Designing a minibinder for a Paenibacillus molybdopterin-binding oxidoreductase

The surface to be covered is mostly helical, with leucines and histidines set among glutamates and a tryptophan on a nearby strand. It belongs to a molybdopterin-binding oxidoreductase from Paenibacillus, possibly a single domain of that protein. Structures and binding effects here all come from a computed assessment of the interface, not from experiment.

Target: MSYNEGRETRIQIEHDEFGIESWTAEAMAELAGESFPIGERVPETVGNAFDWAIWYEEWLHLLAHTSHCKLSPPKQLKLYAADQFEAVIPWEQLQDAAVLFAEPDGSPLAKGGPIRLFVPNGSSKCLNVKSIVRIVVSTQEEGSDEATYGFKQQFSLEDMTIKKRSTT

Starting binder, 70 residues: QSELARLPLEEFKKRFVTEVFIANYNALISLDREQLAELLSQFTPDQALFIAEMLEDFAERRERRRRRRQ

Predicted complex (target, then binder):
């Protein structure tokens, strides 16, 4: 895989009240501002990260410039991985969430790209979602409190059919 | 003039953000005065005002975040 292929990988960003956009990991990181070593938030993990909450705040600010309507407060973040893995994270757990997007030298992630999301101090040690290709900001809450604190896996025939591909 | 300059202001804002700003964020917020003037000359006054205000706003927000990290 060439250096440029890793930088061109797109992540679908959807807000359920706005629509879908396509972003590279580098563009997301640039909007969020200065990156930082992920180890500052997730000990013994290596790579460069950006702050999820800052990225989202800057993204909302960007929408304000385009005259879009106010969006409702988000309730959940839904993450979809390339290998059909899915996670649903309550929004209140995302305050210190970090998005790993690059190796220390700035190159694309060797494993688990295009981005990985880490939730320090989450309800489960499994809140480390790899190979994220689609993110949905949801203003609707699904499931119970017990089901939403930890890592959630969800299979559906529709999801499997749509993606058709499984890796990892 | 570019194809974007022919759009109504509200459609221009969306297209400029999605096709230009997102892909060129760091370069755009770092333009010097001459470079900015050259960029803005391609657009109508209302479009240029939108671009200038947006770039200044995001440059300021980034600078404030950098100062807080010290």
């Amino acid at each position: 895989m060439s250096y440029n292929e890793g930088r061109e990988t797109r992540i679908q960003i959807e807000h359920d009240e706005f629509g879908i956009e396509s972003w590279t990991a580098e563009a997301m990181a640039e909007l969020a501002g200065e990156s930082f070593p992920i180890g500052e938030r997730v000990p013994e993990t290596v790579g460069n990260a950006f702050d999820w909450a800052i990225w989202y705040e800057e993204w909302l600010h960007l929408l304000a410039h385009t005259s879009h309507c106010k969006l409702s407060p988000p309730k959940q973040l839904k993450l979809y991985a390339a290998d059909q893995f899915e996670a649903v994270i309550p929004w209140e757990q995302l305050q210190d969430a970090a998005v790993l997007f690059a190796e220390p030298d700035g190159s694309p992630l060797a494993k688990g790209g295009p981005i990985r999301l880490f939730v320090p101090n989450g309800s489960s040690k499994c809140l480390n979602v790899k190979s994220i290709v689609r993110i949905v900001v949801s203003t609707q809450e699904e499931g119970s409190d017990e089901a939403t604190y930890g890592f959630k896996q969800q299979f559906s025939l529709e999801d499997m059919t749509i993606k058709k591909r499984s890796t990892t | 003039q570019s194809e974007l300059a022919r759009l109504p202001l509200e459609e221009f804002k969306k297209r400029f953000v999605t096709e230009v700003f997102i892909a060129n964020y760091n370069a755009l917020i770092s333009l010097d005065r001459e470079q900015l003037a050259e960029l803005l000359s391609q657009f109508t006054p209302d479009q240029a005002l939108f671009i200038a205000e947006m770039l200044e706003d995001f440059a300021e927000r980034r600078e404030r975040r950098r100062r807080r990290r010290q």

The binder's helix 1 lies against target L62 and T66, and its helix 2 covers target W23, E30, L31 and L62. Helix 4 runs along target H65, H61, E58 and I54, with the binder's F58 also reaching target L31 and L62. Changes always refer to the binder. Each trial modifies the incumbent, the best design so far, which is initially the starting binder.

Trial 1. The modeled complex suggests that I22V with A23L leaves binding about the same as the incumbent's. Both sit in helix 2. Valine, one carbon shorter than isoleucine, keeps the contact with target W23 but gives up target L62, while neither alanine nor leucine at 23 finds a steady partner. The incumbent stays.

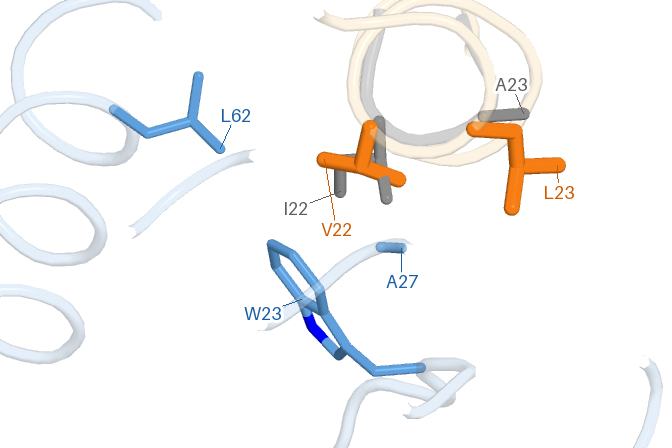
I22V and A23L near target W23, A27 and L62, with old side chains in gray, new ones in orange and target residues in blue. The close-ups each come from a single predicted structure, whose polar contacts are dashed; the description keeps to bonds found in a majority of the models.

Trial 2. Relative to the incumbent, E19P with M54V makes a poorer predicted binder. Proline in helix 2 meets target S22 and W23, where the glutamate had no steady contact, and valine in helix 4 rests on target H65 as methionine did. The binder's I22 gains target L31 and its R62 bonds to the backbone of target E30, although its Y25 leaves E30. These mostly added contacts do not explain the decline, and the pair is dropped.

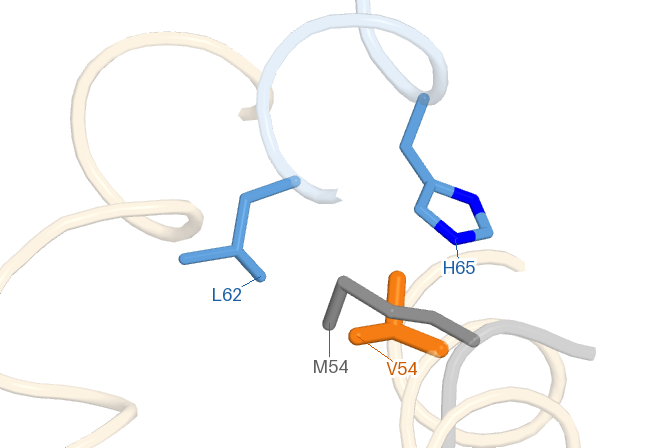
M54V with target L62 and H65.

Trial 3. With K13L and R69M present, the binder's hold is expected to loosen. The helix 1 lysine lay against target T66, whereas leucine only grazes T66 and H65. At the end of helix 4, methionine loses the arginine's faint contact with target E34. Removing two positive charges may also hurt against so acidic a surface. Neither change is kept.

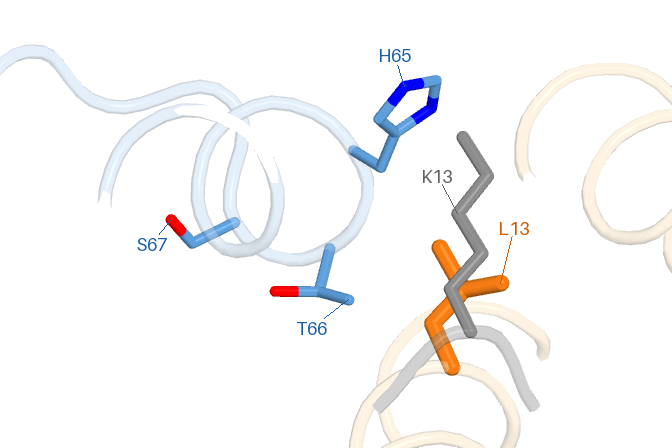
K13L with target H65, T66 and S67.

Trial 4. The set F21Y, Y25W, R65Q and R69W is predicted to underperform the incumbent by a wide margin. The model cannot place this variant reliably, so we can reason only from the old contacts. The binder's F21 covered target L62, its Y25 covered target E30 and L31, and its R65 formed a salt bridge with target E58, which neutral glutamine cannot do. No single change can be blamed, and all are discarded.

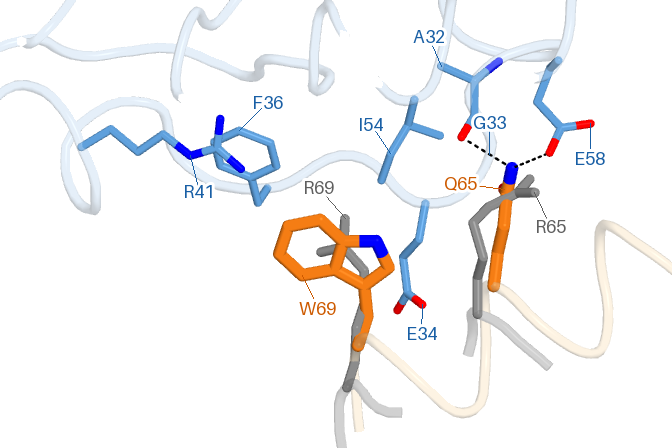
R65Q and R69W with target A32, G33, E34, F36, R41, I54 and E58.

Trial 5. The computed effect of Y25W with E53D on binding is negative. Tryptophan covers target E30 and L31 just as tyrosine did, and the acid at binder position 53 only brushes target H65 in either form. The contacts offer no explanation, though aspartate is generally a poorer helix former than glutamate. The incumbent remains.

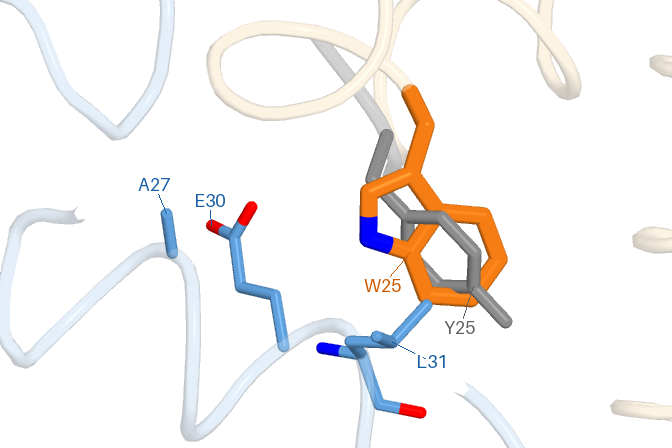
Y25W with target A27, E30 and L31.

Trial 6. Modeling suggests that Y25R, M54L, R61G and R66E together loosen binding. Arginine at 25 trades packing against target E30 and L31 for a salt bridge to target E58. Glycine at 61 gives up its own bridge to E58 and the contact with target H61, and may destabilize helix 4. Leucine at 54 still meets target H65, while glutamate at 66 loses a marginal contact with target E34. The new bridge seems not to repay the losses, and the set is dropped.

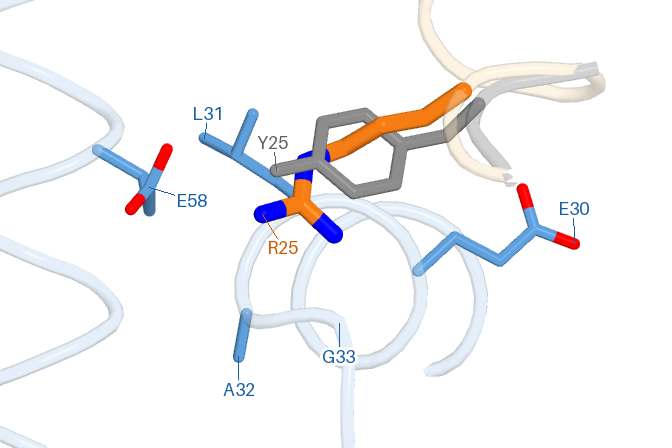
Y25R with target E30, L31, A32, G33 and E58, the old binder overlaid on the new pose.

Trial 7. E53M with R66H gives a binder predicted to be roughly equivalent to the incumbent. Methionine skims target H65 as glutamate did. Histidine makes a hydrogen bond to target E34, which the arginine scarcely reached. An exposed hydrogen bond competes with water, which may be why this one brings no clear gain. The incumbent stays.

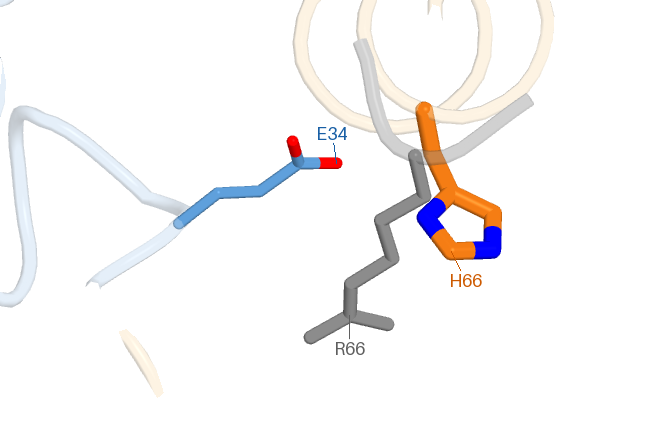
R66H with target E34.

Trial 8. Once K13R, F21M, N26D and R61E are present, the predicted hold loosens sharply. No dependable bound structure emerges. The binder's N26 had hydrogen-bonded to target E30, and its R61 had paired with target E58. Acids at both positions would face like charges, a plausible cause, although the changes against target T66 and L62 may contribute. All are rejected.

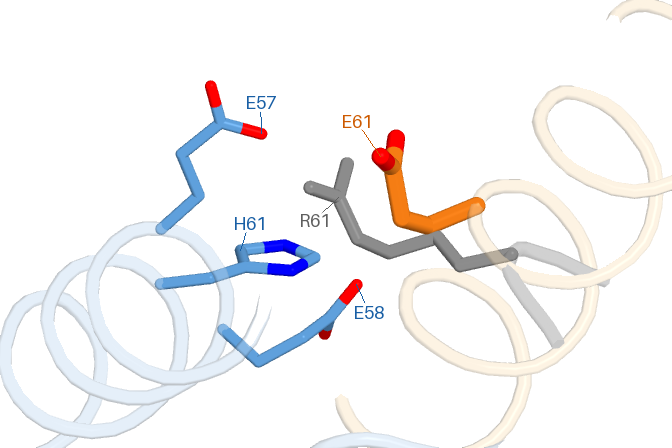
R61E with target E57, E58 and H61.

Trial 9. The set I22T, Y25R, N26R and R65F falls far below the incumbent in prediction. Its position on the target is uncertain. Threonine and arginine make helix 2 more polar where it covered target W23, L31 and L62, the asparagine that bonded to target E30 is gone, and phenylalanine cannot bridge to target E58. Adding arginines does not by itself appear to satisfy an acidic target. Nothing carries forward.

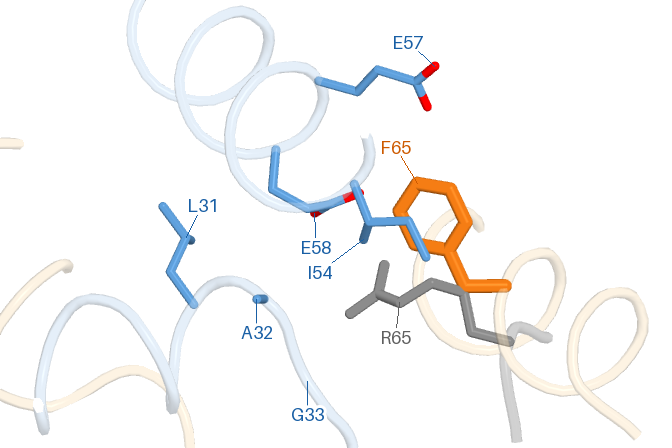
R65F with target L31, A32, G33, I54, E57 and E58.

Trial 10. The modeled effect of D57N with R69F is negative. The binder's D57 hydrogen-bonded to both target H61 and H65. Asparagine still lies against both but bonds only to H61. Phenylalanine at 69 swaps a faint contact with target E34 for packing against target I54. The charged carboxylate may suit the histidines better than an amide does, but the two changes are not separated. Both are dropped.

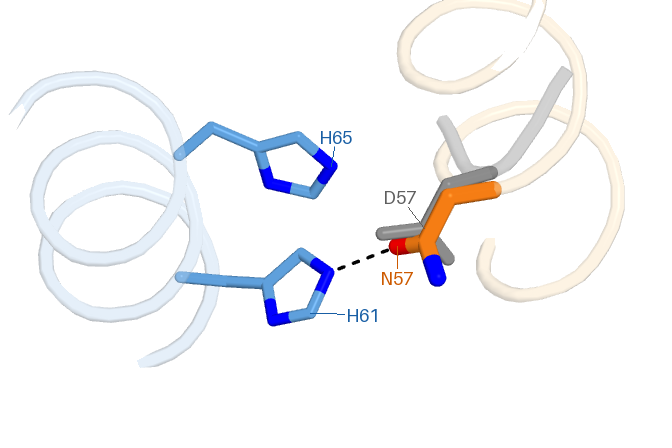
D57N with target H61 and H65.

Trial 11. The model suggests that Y25N, F50Y, F58Y and R66M greatly loosen binding. It finds no convincing placement. All three aromatic positions had been in contact: 25 with target E30 and L31, 50 with target H65, and 58 with target L31, H61 and L62. One ring is removed and two gain hydroxyls, so disturbed packing is a reasonable guess. The incumbent stands.

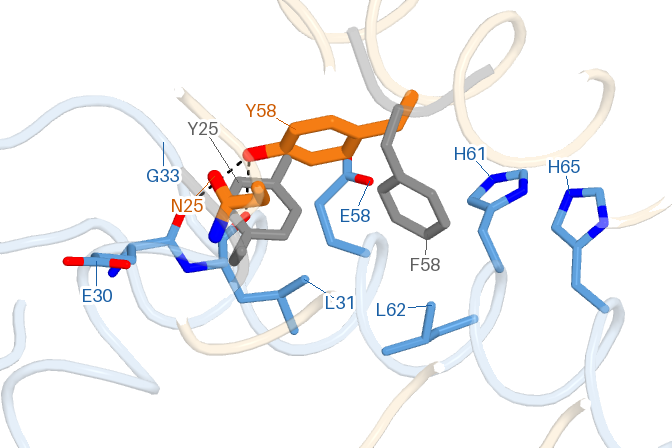
F58Y and Y25N with target E30, L31, G33, E58, H61, L62 and H65.

Trial 12. Relative to the incumbent, F50Y and F58Y alone make a much poorer predicted binder. Again the complex is ill defined, so this pair suffices for a loss like that of trial 11. Each change adds only a hydroxyl, which needs room and a hydrogen-bonding partner. At least one site, by target H65 or by the target leucines, may not provide them. The pair is discarded.

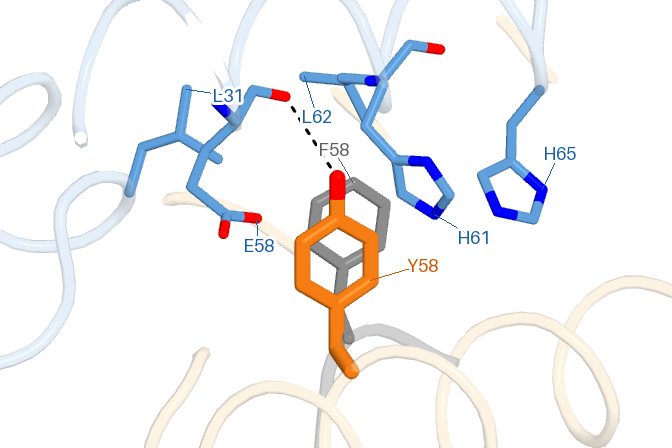
F58Y with target L31, E58, H61, L62 and H65.

Trial 13. Given D57T, R61Q, R65L and R69A, the binder's hold is expected to loosen greatly. The model settles on no reliable arrangement. This set strips the charges from one face of helix 4, including both arginines that paired with target E58 and the aspartate that bonded to target H61 and H65. That polar network probably helps position the helix. The incumbent is retained.

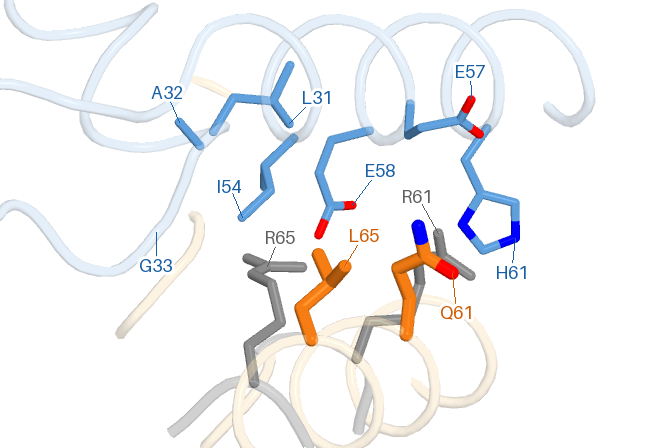
R65L and R61Q with target L31, A32, G33, I54, E57, E58 and H61.

Trial 14. The set D57N, R61Y, R66K and R69Y is computed to underperform the incumbent severely. There is no trustworthy complex to inspect. D57N still allowed one in trial 10, and binder positions 66 and 69 only grazed target E34. Suspicion therefore falls on tyrosine at 61, which cannot form the salt bridge to target E58, though this is not isolated. The set is dropped.

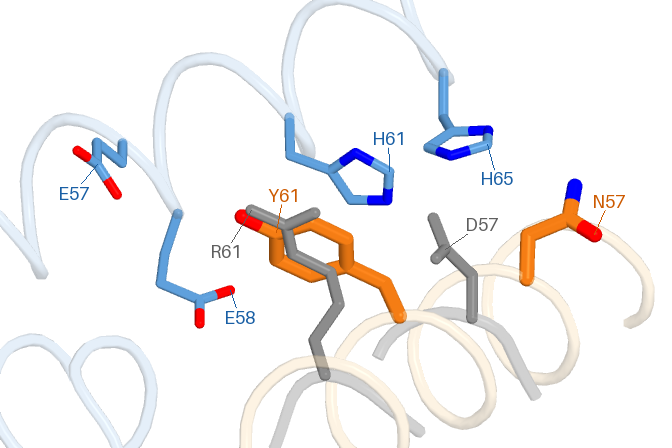
R61Y and D57N with target E57, E58, H61 and H65.

Trial 15. The predicted effect of E10N, K13D, F50H and F58N is strongly negative. The binding geometry is unresolved. Smaller polar residues replace the phenylalanines that covered target H65 and the L31, H61 and L62 patch, while helix 1 loses the lysine lying on target T66. Reduced nonpolar coverage is a likely contributor. None of the changes is kept.

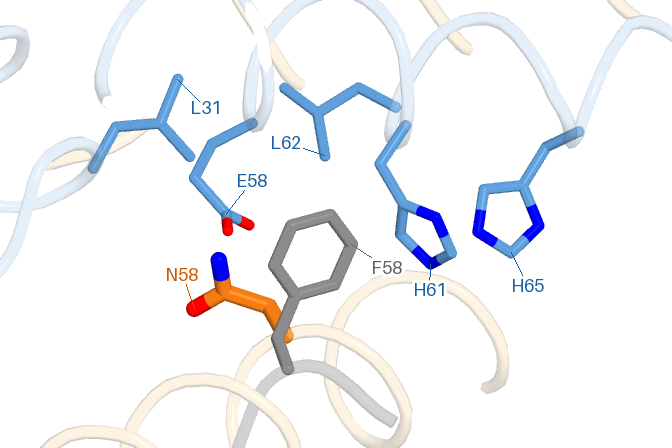
F58N with target L31, E58, H61, L62 and H65.

Trial 16. The modeled complex suggests that V20E with M54V tightens binding. Valine at 54 keeps the contact with target H65, and position 20 has no steady partner before or after. The contacts move elsewhere: the binder's E19 meets target S22 and W23 and its F21 gains target L31, while its V17 leaves target T66 and its I22 leaves W23 and L62. This suggests a shifted fit without clearly explaining the gain. M54V also appeared in the weaker trial 2, so it cannot simply take the credit. Both changes enter the new incumbent.

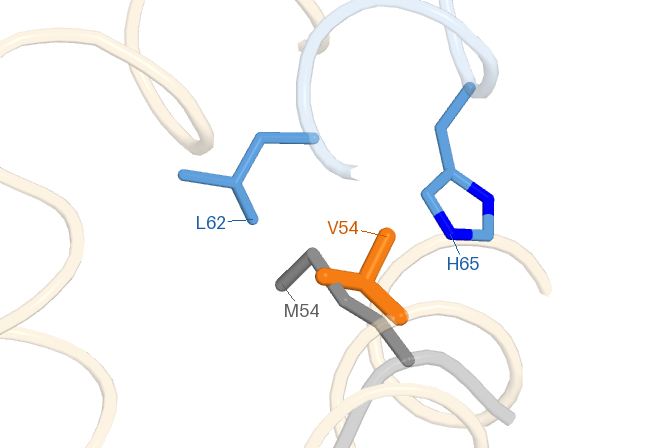
M54V with target L62 and H65.

Trial 17. Relative to this incumbent, V17T, E19P, A23L and F58R make a better predicted binder. Threonine at 17 touches target T66 as well as L62. Proline at 19 stays on target W23 and removes an acid lying close to target E21. Leucine at 23, which had no partner in trial 1, now covers target E26 and A27. Arginine at 58 keeps the phenylalanine's contact with target L31 and adds hydrogen bonds to the backbone of target E30 and L31 and a salt bridge to target E58. Its long chain and charged tip plausibly suit this mixed site in a way tyrosine or asparagine would not. The binder's I22 regains target W23 and L62, and its Y25 gains L62 as its F21 withdraws. Credit belongs to the set, which becomes the incumbent.

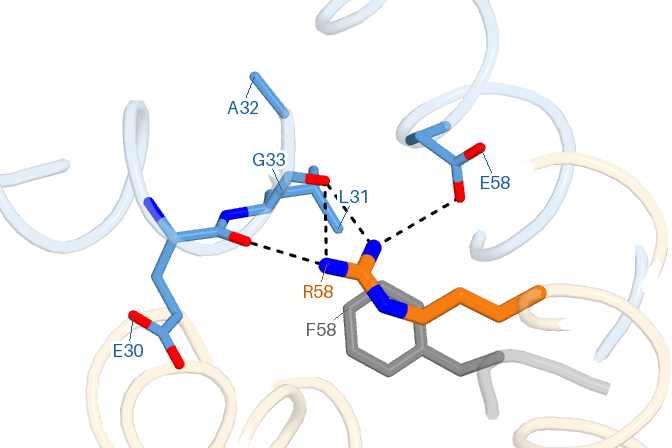
F58R with target E30, L31, A32, G33 and E58.

Trial 18. With E20V, I22L, L23P and R58F in place, the hold is predicted to loosen markedly. Valine forfeits a salt bridge that the binder's E20 makes with target R10 in the incumbent. Leucine at 22 loses target E30, and proline at 23 loses target E26 and may distort helix 2. The binder's N26 also loses a backbone hydrogen bond to E30. The restored phenylalanine at 58 only skims target E30 and L31, without the arginine's polar bonds. The incumbent stays.

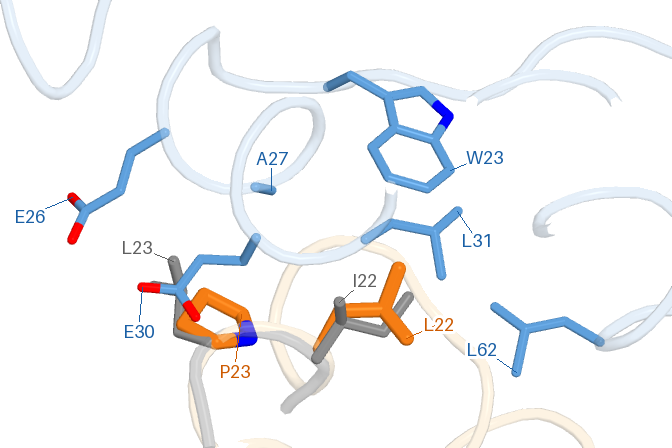
I22L and L23P with target W23, E26, A27, E30, L31 and L62.

Trial 19. The pair F50L and R65A is predicted to fall far short of the incumbent. The variant cannot be placed with confidence. The binder's F50 covered target H65 and T66, and its R65 lay on target I54 while bridging to target E57 and E58. Leucine lacks the flat ring and alanine lacks both reach and charge, so helix 4 may lose support at both ends. The pair is rejected.

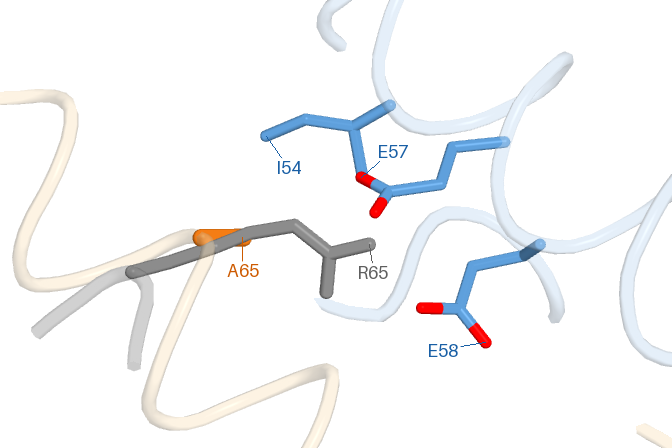
R65A with target I54, E57 and E58, the variant overlaid on the earlier design's pose.

The best design overall comes from trial 17 and carries V17T, E19P, V20E, A23L, M54V and F58R. Its interface is confidently modeled, and its predicted binding is far better than that of the starting binder.

Final binder: QSELARLPLEEFKKRFTTPEFILNYNALISLDREQLAELLSQFTPDQALFIAEVLEDRAERRERRRRRRQ

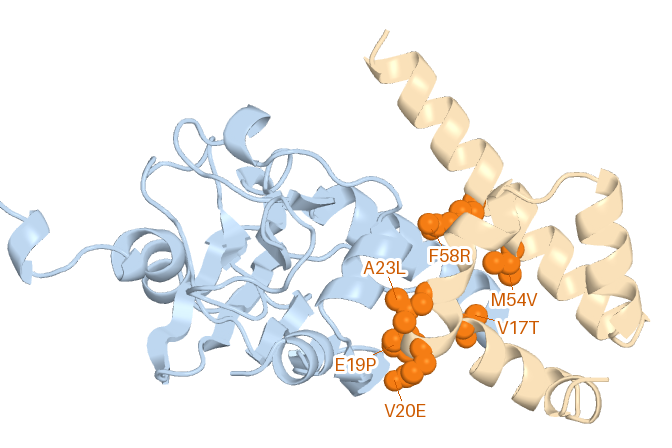
The whole final complex, with the target in pale blue, the binder in pale orange and side chains that differ from the start as orange spheres.

What does this target want? Since changes always came in groups, the preferences at single positions are inferences. The predictions favor long, positive side chains on helix 4: binder R58, R61 and R65 converge on target E58, R65 also reaches target E57, and R69 pairs with target E34. Beside target H65 they favor an aromatic ring at binder position 50, a small nonpolar residue at 54 and an aspartate at 57.

On helices 1 and 2, the favored design covers target W23, A27, L31 and L62 with binder T17, P19, I22, L23 and Y25. Binder N26 supplies hydrogen bonds to target E30, and binder E20 pairs with target R10.

The predictions disfavor sets that remove the arginines at binder positions 61 or 65, put acids opposite target E30 and E58, replace F50, or place proline within helix 2 at 23. They also disfavor tyrosines at 50 and 58 together. Overall, they favor nonpolar cover for the target's leucines and tryptophan, bordered by charges that complement its own.